# Mutating an antibody Fv against the antitoxin RelB

The target is the addiction module antitoxin RelB from the Parcubacteria group.

Target sequence: MFEITYHKKIVDDISIISSSHKNAIKKAIEEKLTNSPDFFGKPLQFSLAGLRSLRVGDYRIIFQLKKKEVFIILIAHRSVVYTLVNKRI

Starting heavy and light chains, each numbered sequentially: VH: EVQLLESGGGLVQPGGSLRLSCAASGFTFSLYGMSWVRQAPGKGLEWVSAISHEGTRTYYADSVKGRFTISRDNSKNTLYLQMNSLRAEDTAVYYCAKIALLTDTFDFWGQGTLVTVSS VL: DIVMTQSPDSLAVSLGERATINCKSSQSLFDSLEGDNFLAWYQQKPGQPPKLLIYWADIRASGVPDRFSGSGSGTDFTLTISSLQAEDVAVYYCQQTLTYYWTFGQGTKVEIK

The two are predicted to dock like this:
């Protein structure tokens, strides 16, 4: 199983998300990324190695996959996630 | 603000060689993959080559494979395209493009540099 | 290789009217893991480089006016300019961004009627 760790700004990311969407995101992280993060995340081809994206509805969870760790970098709506990821990394 | 500035274009004979450069600024160059895209006069866009952020993975269109070499120097924030065995059909404006995270789009482009291959 | 085909090759539209450009891919551009269609649209004005308009089929890039919208899924995609302006005269390209060997549509020239 993988250990899940969070970027310090994740608290800010989720502060603007409804309780129902937060619950769905939390469930997806716990169920999908703890056990099979390499199956559920799409790898980036040309950018930082190990950077991946998980979809939950219209939200995207950007994470870095390390040997036994999943580091959650950003949680955001699909309409802004590309812009925000450039600032987060 | 992201800026990409191509240079090194010019007139060259068939079979000749030319090296293009792309100077990057306004973003952390070493975090992003880069690409070359060309456009023959009056024609559409054609992807040429791409390189990973660390420079270890390279990809080429079949039309240029074996003749062109993409490279980068992250210490100089510069992308390169070495073009050998040039042909008339390589005549085009060559654009440098930044590969976007997540979407794999070309989100920023340079102004281009013209390469003319003519006898 | 994923072949991208645009239609029409050119169109003329009166100022303030709707322009519609179609793009068809030879393979589905939907990635089930990412949950998005890997389809982009670019605008190229005369004498300028291309500029990204739309990514993931329907998200406007920063600074792109509301009159531009993208739609479609799988293999069939559409770019719509809801009220054509003079500055929208350009060639528009679709692009698949799903694979390592990016391919573009042949382009659609949009003119004022």
């Amino acid at each position: 199983m993988f250990e899940i760790t969070y970027h310090k700004k994740i608290v800010d990311d989720i502060s603007i998300i409804s309780s129902s969407h937060k619950n769905a995101i939390k469930k997806a992280i716990e169920e999908k990324l703890t056990n099979s993060p390499d199956f559920f995340g799409k790898p980036l081809q040309f950018s930082l190695a190990g950077l991946r994206s998980l979809r939950v509805g219209d939200y995207r969870i950007i994470f870095q996959l390390k040997k036994k760790e999943v580091f959650i970098i950003l949680i955001a709506h699909r309409s802004v996630v590309y812009t925000l990821v450039n600032k987060r990394i | 603000e992201v800026q990409l500035l191509e240079s090194g274009g010019g007139l060259v004979q068939p079979g000749g060689s030319l090296r293009l450069s792309c100077a990057a600024s306004g973003f952390t160059f070493s975090l992003y993959g880069m690409s070359w895209v060309r456009q023959a006069p009056g024609k559409g866009l054609e992807w040429v080559s791409a390189i990973s952020h660390e420079g270890t993975r390279t990809y080429y269109a079949d039309s240029v494979k074996g003749r062109f070499t993409i490279s980068r120097d992250n210490s100089k924030n510069t992308l390169y395209l070495q073009m050998n065995s040039l042909r008339a059909e390589d005549t085009a404006v060559y654009y440098c493009a930044k590969i976007a995270l997540l979407t794999d789009t070309f989100d920023f482009w340079g102004q281009g540099t013209l390469v003319t291959v003519s006898s | 290789d994923i072949v991208m085909t645009q239609s029409p090759d050119s169109l003329a539209v009166s100022l303030g009217e709707r322009a519609t450009i179609n793009c068809k891919s030879s393979q589905s551009l939907f990635d089930s893991l990412e949950g998005d269609n890997f389809l982009a649209w670019y605008q190229q004005k005369p004498g300028q480089p291309p500029k990204l308009l739309i990514y993931w089929a329907d998200i406007r890039a920063s600074g792109v006016p509301d009159r531009f919208s993208g739609s479609g899924s799988g293999t069939d995609f559409t770019l719509t300019i809801s009220s054509l302006q003079a500055e929208d005269v350009a060639v528009y390209y679709c692009q698949q961004t799903l694979t390592y060997y990016w391919t573009f549509g042949q382009g659609t020239k949009v003119e004022i009627k």

All structures and binding effects here are computed estimates that experiments would have to confirm.

## Light-chain glycine 35 to aspartate

Q: For binding to the target, is light-chain glycine 35 to aspartate a predicted upgrade or downgrade?

A: A large downgrade, so the starting design remains the reference, the best design so far. Gly35, in CDR-L1, only grazes the target's Arg55 and Arg60. An acid might seem to suit those neighbours, but the mutant has no reliable modelled pose. The loop may need glycine's small size or backbone freedom.

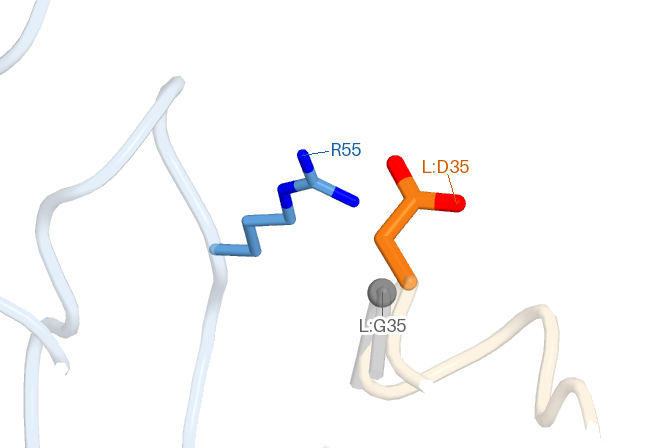
Light-chain glycine 35 to aspartate beside target Arg55, with the old side chain gray, the new one orange and target residues blue. Dashes in these pictures mark polar contacts in a single prediction; some don't hold up in repeat predictions, and the text doesn't count them.

## Heavy-chain leucine 31 to isoleucine

Q: Does heavy-chain leucine 31 to isoleucine retain, exceed or fall short of the reference's predicted binding?

A: It roughly retains it, and the reference keeps Leu31. Either side chain at this CDR-H1 position rests against the target's Leu48 and Ile89. This hydrophobic patch seems indifferent to where the side chain branches.

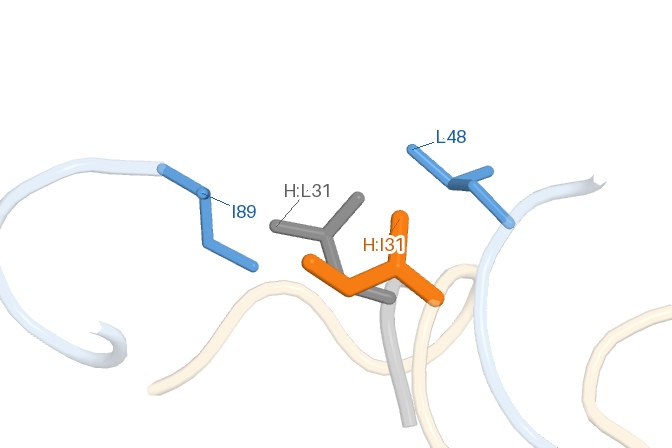
Heavy-chain leucine 31 to isoleucine, with target Leu48 and Ile89.

## Light-chain glutamate 34 to tyrosine and glycine 35 to serine

Q: With light-chain glutamate 34 to tyrosine and glycine 35 to serine, would the antibody be expected to lose grip?

A: Yes, its predicted grip loosens greatly, and neither mutation is kept. Glu34 lies against the target's Lys42 and hydrogen-bonds to Ser53, while Gly35 sits near Arg55 and Arg60. The mutant cannot be placed with confidence. Losing an acid beside basic residues could matter, as could losing the glycine, but the pair does not separate these effects.

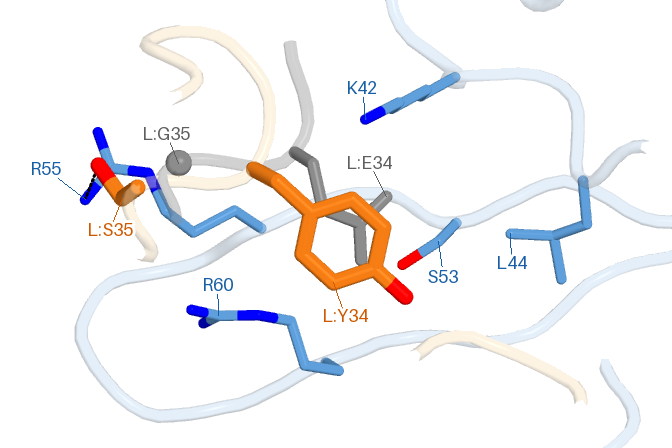
Light-chain glutamate 34 to tyrosine and glycine 35 to serine, with target Lys42, Ser53, Arg55 and Arg60.

## Light-chain tyrosine 100 to histidine

Q: What is the computed effect of light-chain tyrosine 100 to histidine on binding?

A: Favourable: predicted binding improves, and this mutant becomes the reference. Tyr100, in CDR-L3, leans on the target's Gln45, whereas His100 meets Phe46. The smaller ring may fit better beside that phenylalanine, which heavy-chain Tyr59 and Ile99 and light-chain Trp102 already surround.

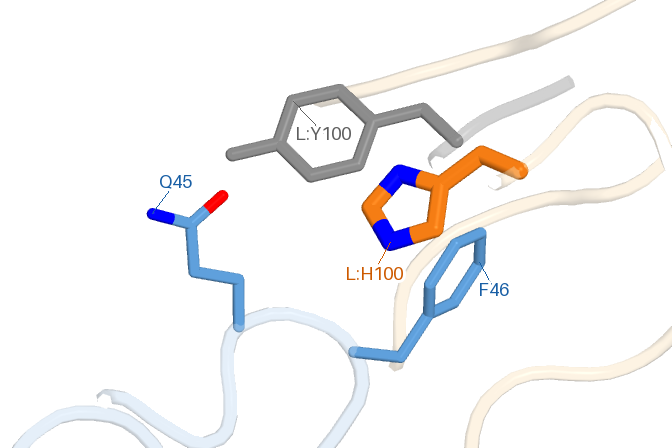
Light-chain tyrosine 100 to histidine, with target Gln45 and Phe46.

## Light-chain aspartate 36 to glutamine

Q: Is light-chain aspartate 36 to glutamine an upgrade or a downgrade in modelled binding?

A: A downgrade, so Asp36 stays. This CDR-L1 acid forms salt bridges with the target's Arg60 and Arg78. Glutamine touches and hydrogen-bonds to Arg78 but no longer engages Arg60, and light-chain Trp56 loses a backbone hydrogen bond to Arg78. Heavy-chain Gly33 and His53 gain contact with target Phe46, yet that apparently cannot make up for the missing charge.

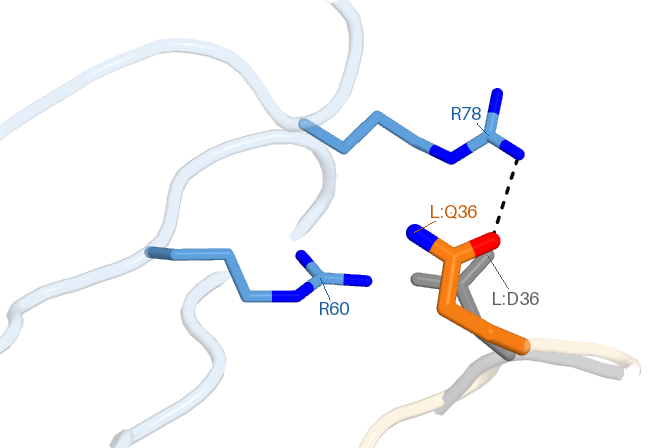
Light-chain aspartate 36 to glutamine, with target Arg60 and Arg78.

## Light-chain glycine 35 to phenylalanine

Q: Is light-chain glycine 35 to phenylalanine predicted to match, exceed or fall short of the reference's binding?

A: It falls far short and is dropped. The new ring lies against the target's Arg55, which glycine hardly reaches, and heavy-chain Gly33 and His53 again gain contact with target Phe46. However, light-chain Asp31 stops packing against Lys42, and Trp56 loses its backbone hydrogen bond to Arg78. A side chain here plausibly disturbs how the light chain sits.

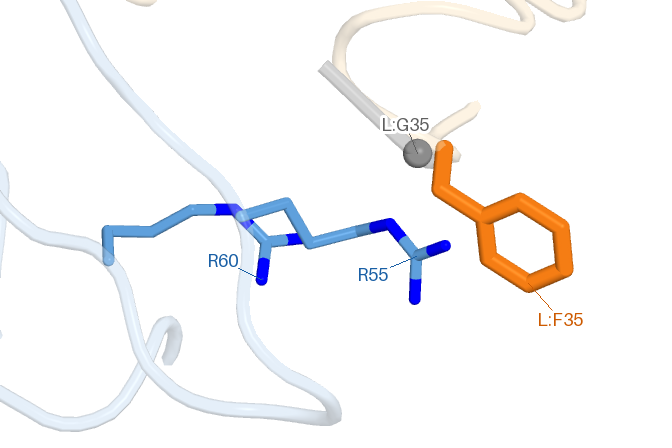
Light-chain glycine 35 to phenylalanine, with target Arg55 and Arg60.

## Heavy-chain leucine 102 to serine and light-chain tyrosine 55 to lysine

Q: If heavy-chain leucine 102 to serine and light-chain tyrosine 55 to lysine were made together, would the modelled grip loosen?

A: Yes, drastically, and the reference is unchanged. Leu102, in CDR-H3, nestles among the target's Leu44, Ile62, Val81, Tyr82 and Val85, while the framework residue Tyr55 rests on Tyr82. No dependable pose emerges for the mutant. Serine is probably too small and polar for that hollow, and lysine trades an aromatic ring for a positive charge near a basic surface. Either could be responsible.

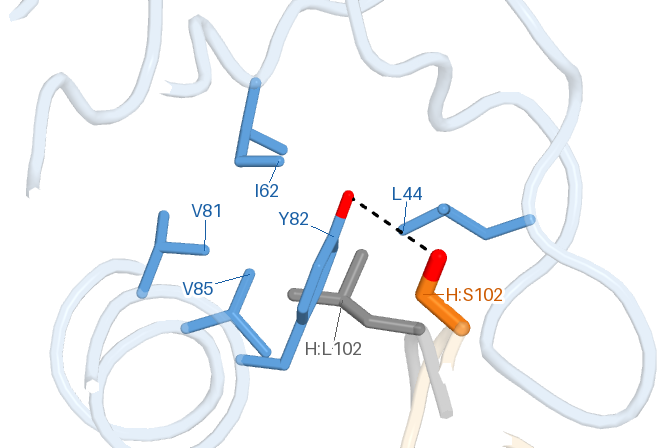
Heavy-chain leucine 102 to serine, with target Leu44, Ile62, Val81, Tyr82 and Val85.

## Heavy-chain histidine 53 to alanine and threonine 103 to isoleucine

Q: How do heavy-chain histidine 53 to alanine and threonine 103 to isoleucine affect predicted binding?

A: Favourably, and both enter the reference. In CDR-H2, Ala53 gives up histidine's contact with target Leu48 and its side-chain hydrogen bonds to the backbone of Phe46 and Ser47. It still touches Ser47 and keeps the backbone-to-backbone bond with Phe46. In CDR-H3, Ile103 meets target Tyr82 as threonine does, but with a more hydrophobic surface that may suit the ring.

Elsewhere, heavy-chain Gly33 gains a backbone bond to Phe46 and light-chain His100 a hydrogen bond to Gln45, while light-chain Trp56 loses its backbone bond to Arg78. Neither mutation can be credited alone.

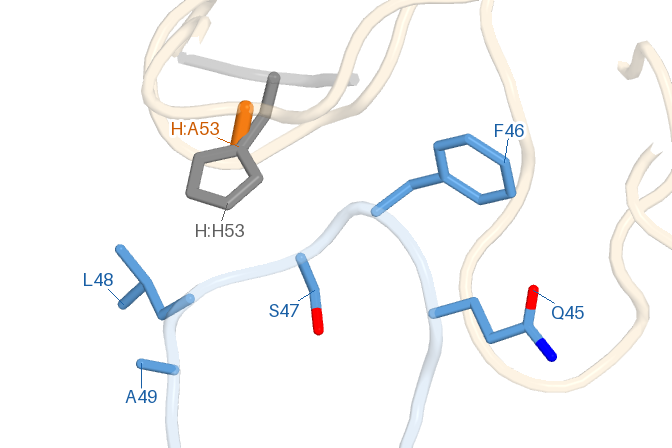
Heavy-chain histidine 53 to alanine, with target Phe46, Ser47 and Leu48.

## Heavy-chain aspartate 107 to threonine and light-chain histidine 100 to tyrosine

Q: Do heavy-chain aspartate 107 to threonine and light-chain histidine 100 to tyrosine amount to a predicted upgrade or downgrade in binding?

A: A downgrade, so Asp107 and His100 remain. Thr107, in CDR-H3, still touches the target's Tyr82 but lacks aspartate's hydrogen bond to it. Tyr100 preserves histidine's contacts with Gln45 and Phe46 and adds packing against Gln45. The lost bond is a plausible cost, but tyrosine has already fared worse than histidine at position 100, so both may contribute.

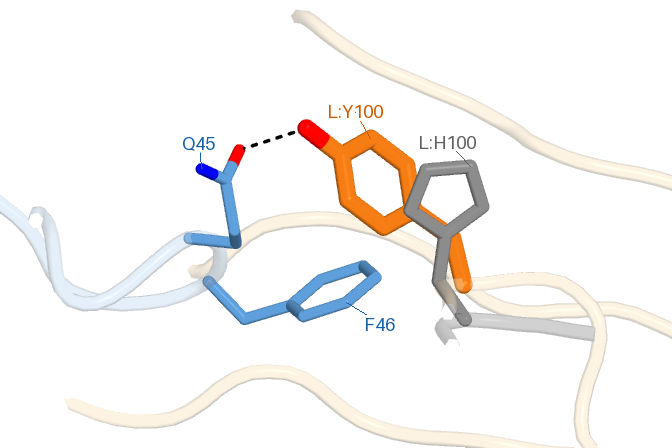
Light-chain histidine 100 to tyrosine, with target Gln45 and Phe46.

## Light-chain aspartate 36 to glutamate

Q: Does light-chain aspartate 36 to glutamate retain, exceed or fall short of the reference's computed binding?

A: It exceeds it and becomes the new reference. Glu36 keeps the salt bridges to the target's Arg60 and Arg78 and also packs along Arg78. Light-chain Leu33 picks up target Lys42, though heavy-chain Leu102 loses Val85. Glutamine has similar length and fares worse than aspartate, so the extra reach seems to pay only when the charge is kept.

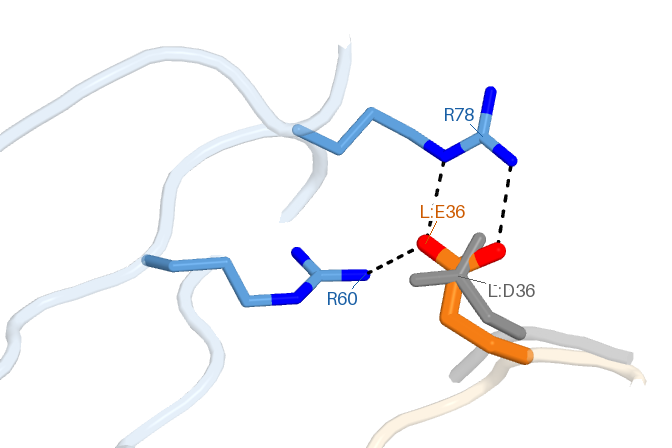
Light-chain aspartate 36 to glutamate, with target Arg60 and Arg78.

## Light-chain glutamate 34 to methionine

Q: Would light-chain glutamate 34 to methionine be expected to cost the antibody grip?

A: Yes, the predicted grip loosens, and Glu34 stays. In this reference, glutamate hydrogen-bonds to the target's Ser53 and forms a salt bridge with Arg60. Methionine keeps a backbone hydrogen bond to Arg60 but merely rests on Lys42 and Ser53. Heavy-chain Leu102 regains Val85, while heavy-chain Gly33 loses its bond to Phe46. Nonpolar packing appears a poor substitute for an acid here.

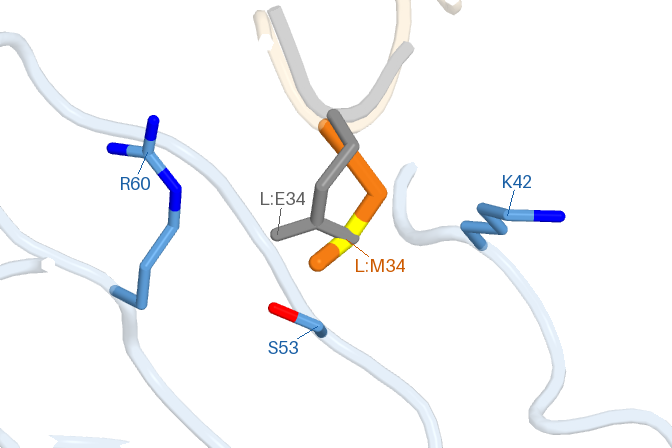
Light-chain glutamate 34 to methionine, with target Lys42, Ser53 and Arg60.

## Light-chain glycine 35 to aspartate and histidine 100 to serine

Q: What is the modelled effect of light-chain glycine 35 to aspartate together with histidine 100 to serine?

A: Unfavourable: predicted binding suffers, and neither is adopted. Asp35 this time forms a salt bridge with the target's Arg55, and light-chain Glu34 gains contact with Lys42, but light-chain Ser32 loses its backbone hydrogen bond to Arg55. Ser100, like histidine, bonds to Gln45 and touches Phe46. The blame cannot be divided, although every mutant that replaces Gly35 has fared worse than its reference.

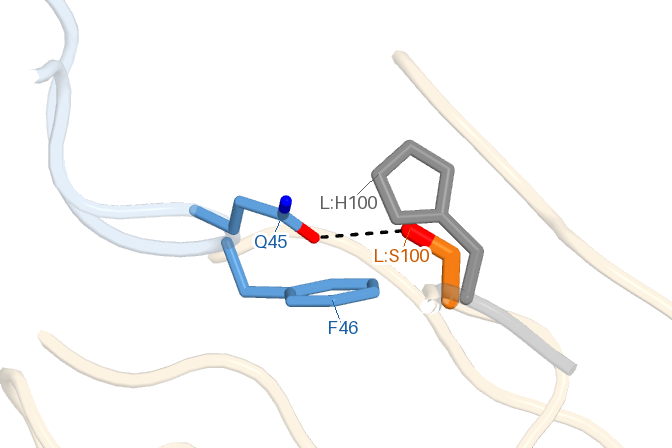
Light-chain histidine 100 to serine, with target Gln45 and Phe46.

## Light-chain tyrosine 55 to glutamate

Q: For predicted binding, is light-chain tyrosine 55 to glutamate an upgrade or a downgrade?

A: A large downgrade, so Tyr55 is retained. Both residues lie against the target's Tyr82, and the contacts alone do not explain the drop. Possibly a charged side chain cannot replace the broad aromatic face, which would also fit the earlier mutant carrying lysine here.

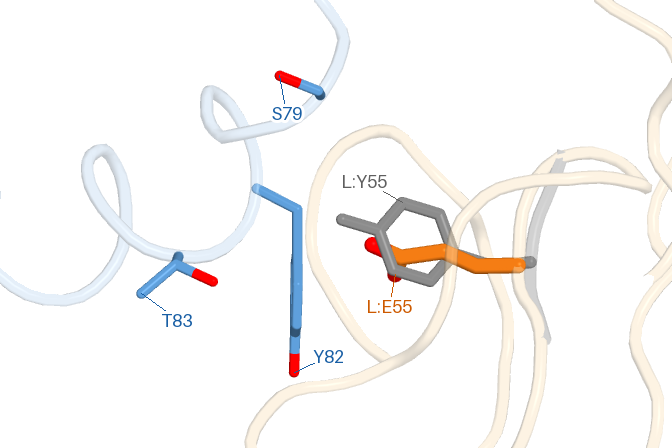
Light-chain tyrosine 55 to glutamate, with target Ser79, Tyr82 and Thr83.

## Light-chain isoleucine 59 to asparagine

Q: Does light-chain isoleucine 59 to asparagine hold, exceed or fall short of the reference's modelled binding?

A: It falls short and is set aside. Ile59, in CDR-L2, packs against the target's Arg78 and Ser79, which asparagine only brushes. Light-chain Glu36 also stops packing along Arg78, although heavy-chain Arg57 gains a hydrogen bond to the Gln45 backbone. Arginine has a nonpolar stem as well as a charged tip, and isoleucine probably covers that stem better.

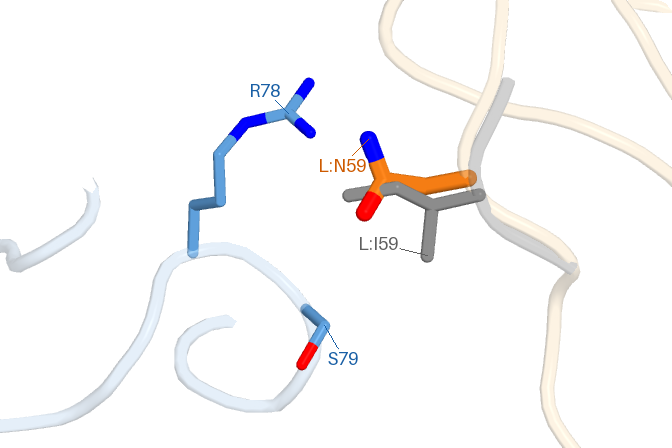
Light-chain isoleucine 59 to asparagine, with target Arg78 and Ser79.

## Light-chain tryptophan 56 to serine

Q: If light-chain tryptophan 56 to serine were made, would the computed grip weaken?

A: Yes, greatly, and the reference keeps Trp56. This CDR-L2 ring spans the target's Arg78 and Val81, whereas serine scarcely reaches Arg78. Light-chain Asp31 and Leu33 stop packing against Lys42, and Glu34 trades its Arg60 salt bridge for contact with Lys42. Heavy-chain Arg57 and Leu102 gain contacts with Gln45 and Val85, to little avail. Tryptophan may both cover the target and brace neighbouring CDR-L1.

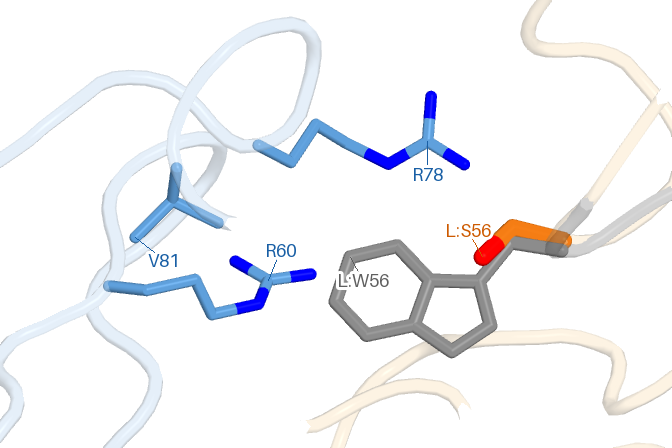
Light-chain tryptophan 56 to serine, with target Arg60, Arg78 and Val81.

## Light-chain serine 62 to threonine

Q: How does light-chain serine 62 to threonine affect predicted binding?

A: It is about neutral, and the reference stands. Ser62, in CDR-L2, makes no lasting contact with the target, and threonine only skims its Thr83. An added methyl group at the rim probably buries too little surface to matter.

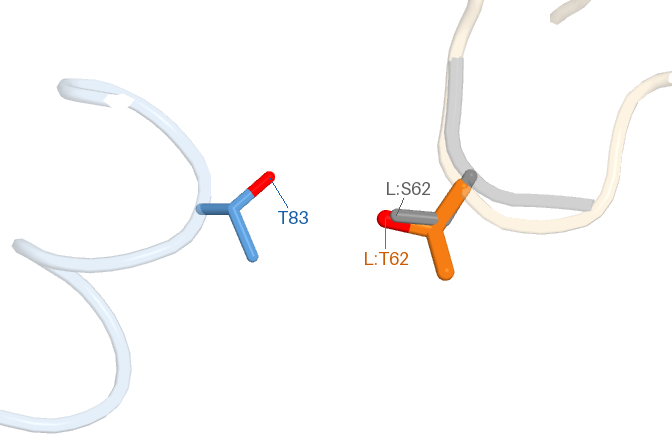
Light-chain serine 62 to threonine, with target Thr83.

## The final design and what RelB wants

The best design carries heavy-chain histidine 53 to alanine and threonine 103 to isoleucine, with light-chain tyrosine 100 to histidine and aspartate 36 to glutamate. Its interface is modelled with confidence, and it is predicted to bind far better than the starting design.

Final sequences: VH: EVQLLESGGGLVQPGGSLRLSCAASGFTFSLYGMSWVRQAPGKGLEWVSAISAEGTRTYYADSVKGRFTISRDNSKNTLYLQMNSLRAEDTAVYYCAKIALLIDTFDFWGQGTLVTVSS VL: DIVMTQSPDSLAVSLGERATINCKSSQSLFDSLEGENFLAWYQQKPGQPPKLLIYWADIRASGVPDRFSGSGSGTDFTLTISSLQAEDVAVYYCQQTLTHYWTFGQGTKVEIK

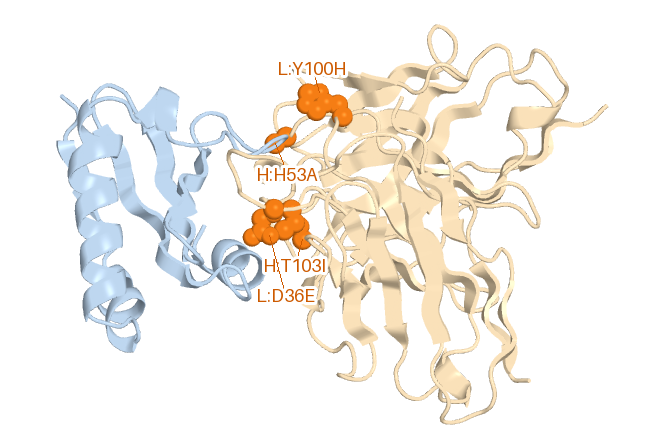
The whole final complex, with the target pale blue, the binder pale orange and side chains that differ from the start as orange spheres.

Around the target's Phe46, the predictions favour an aromatic and hydrophobic enclosure that includes light-chain His100, with backbone hydrogen bonds from heavy-chain positions 33 and 53. The patch at target Leu48 and Ile89 accepts leucine or isoleucine at heavy-chain 31.

Along the helix bearing target Val81, Tyr82 and Val85, they favour heavy-chain Leu102 and Ile103, light-chain Tyr55, and a hydrogen bond from heavy-chain Asp107. The heavy-chain evidence here comes only from paired mutations.

At the target's basic patch of Lys42, Arg60 and Arg78, they favour glutamates at light-chain 34 and 36, with Trp56 and Ile59 covering Arg78. They weigh against neutralising those acids, putting small or polar residues at light-chain 56 or 59, or placing a charge at light-chain 55. They also favour leaving light-chain Gly35 alone, even when a replacement offers a salt bridge.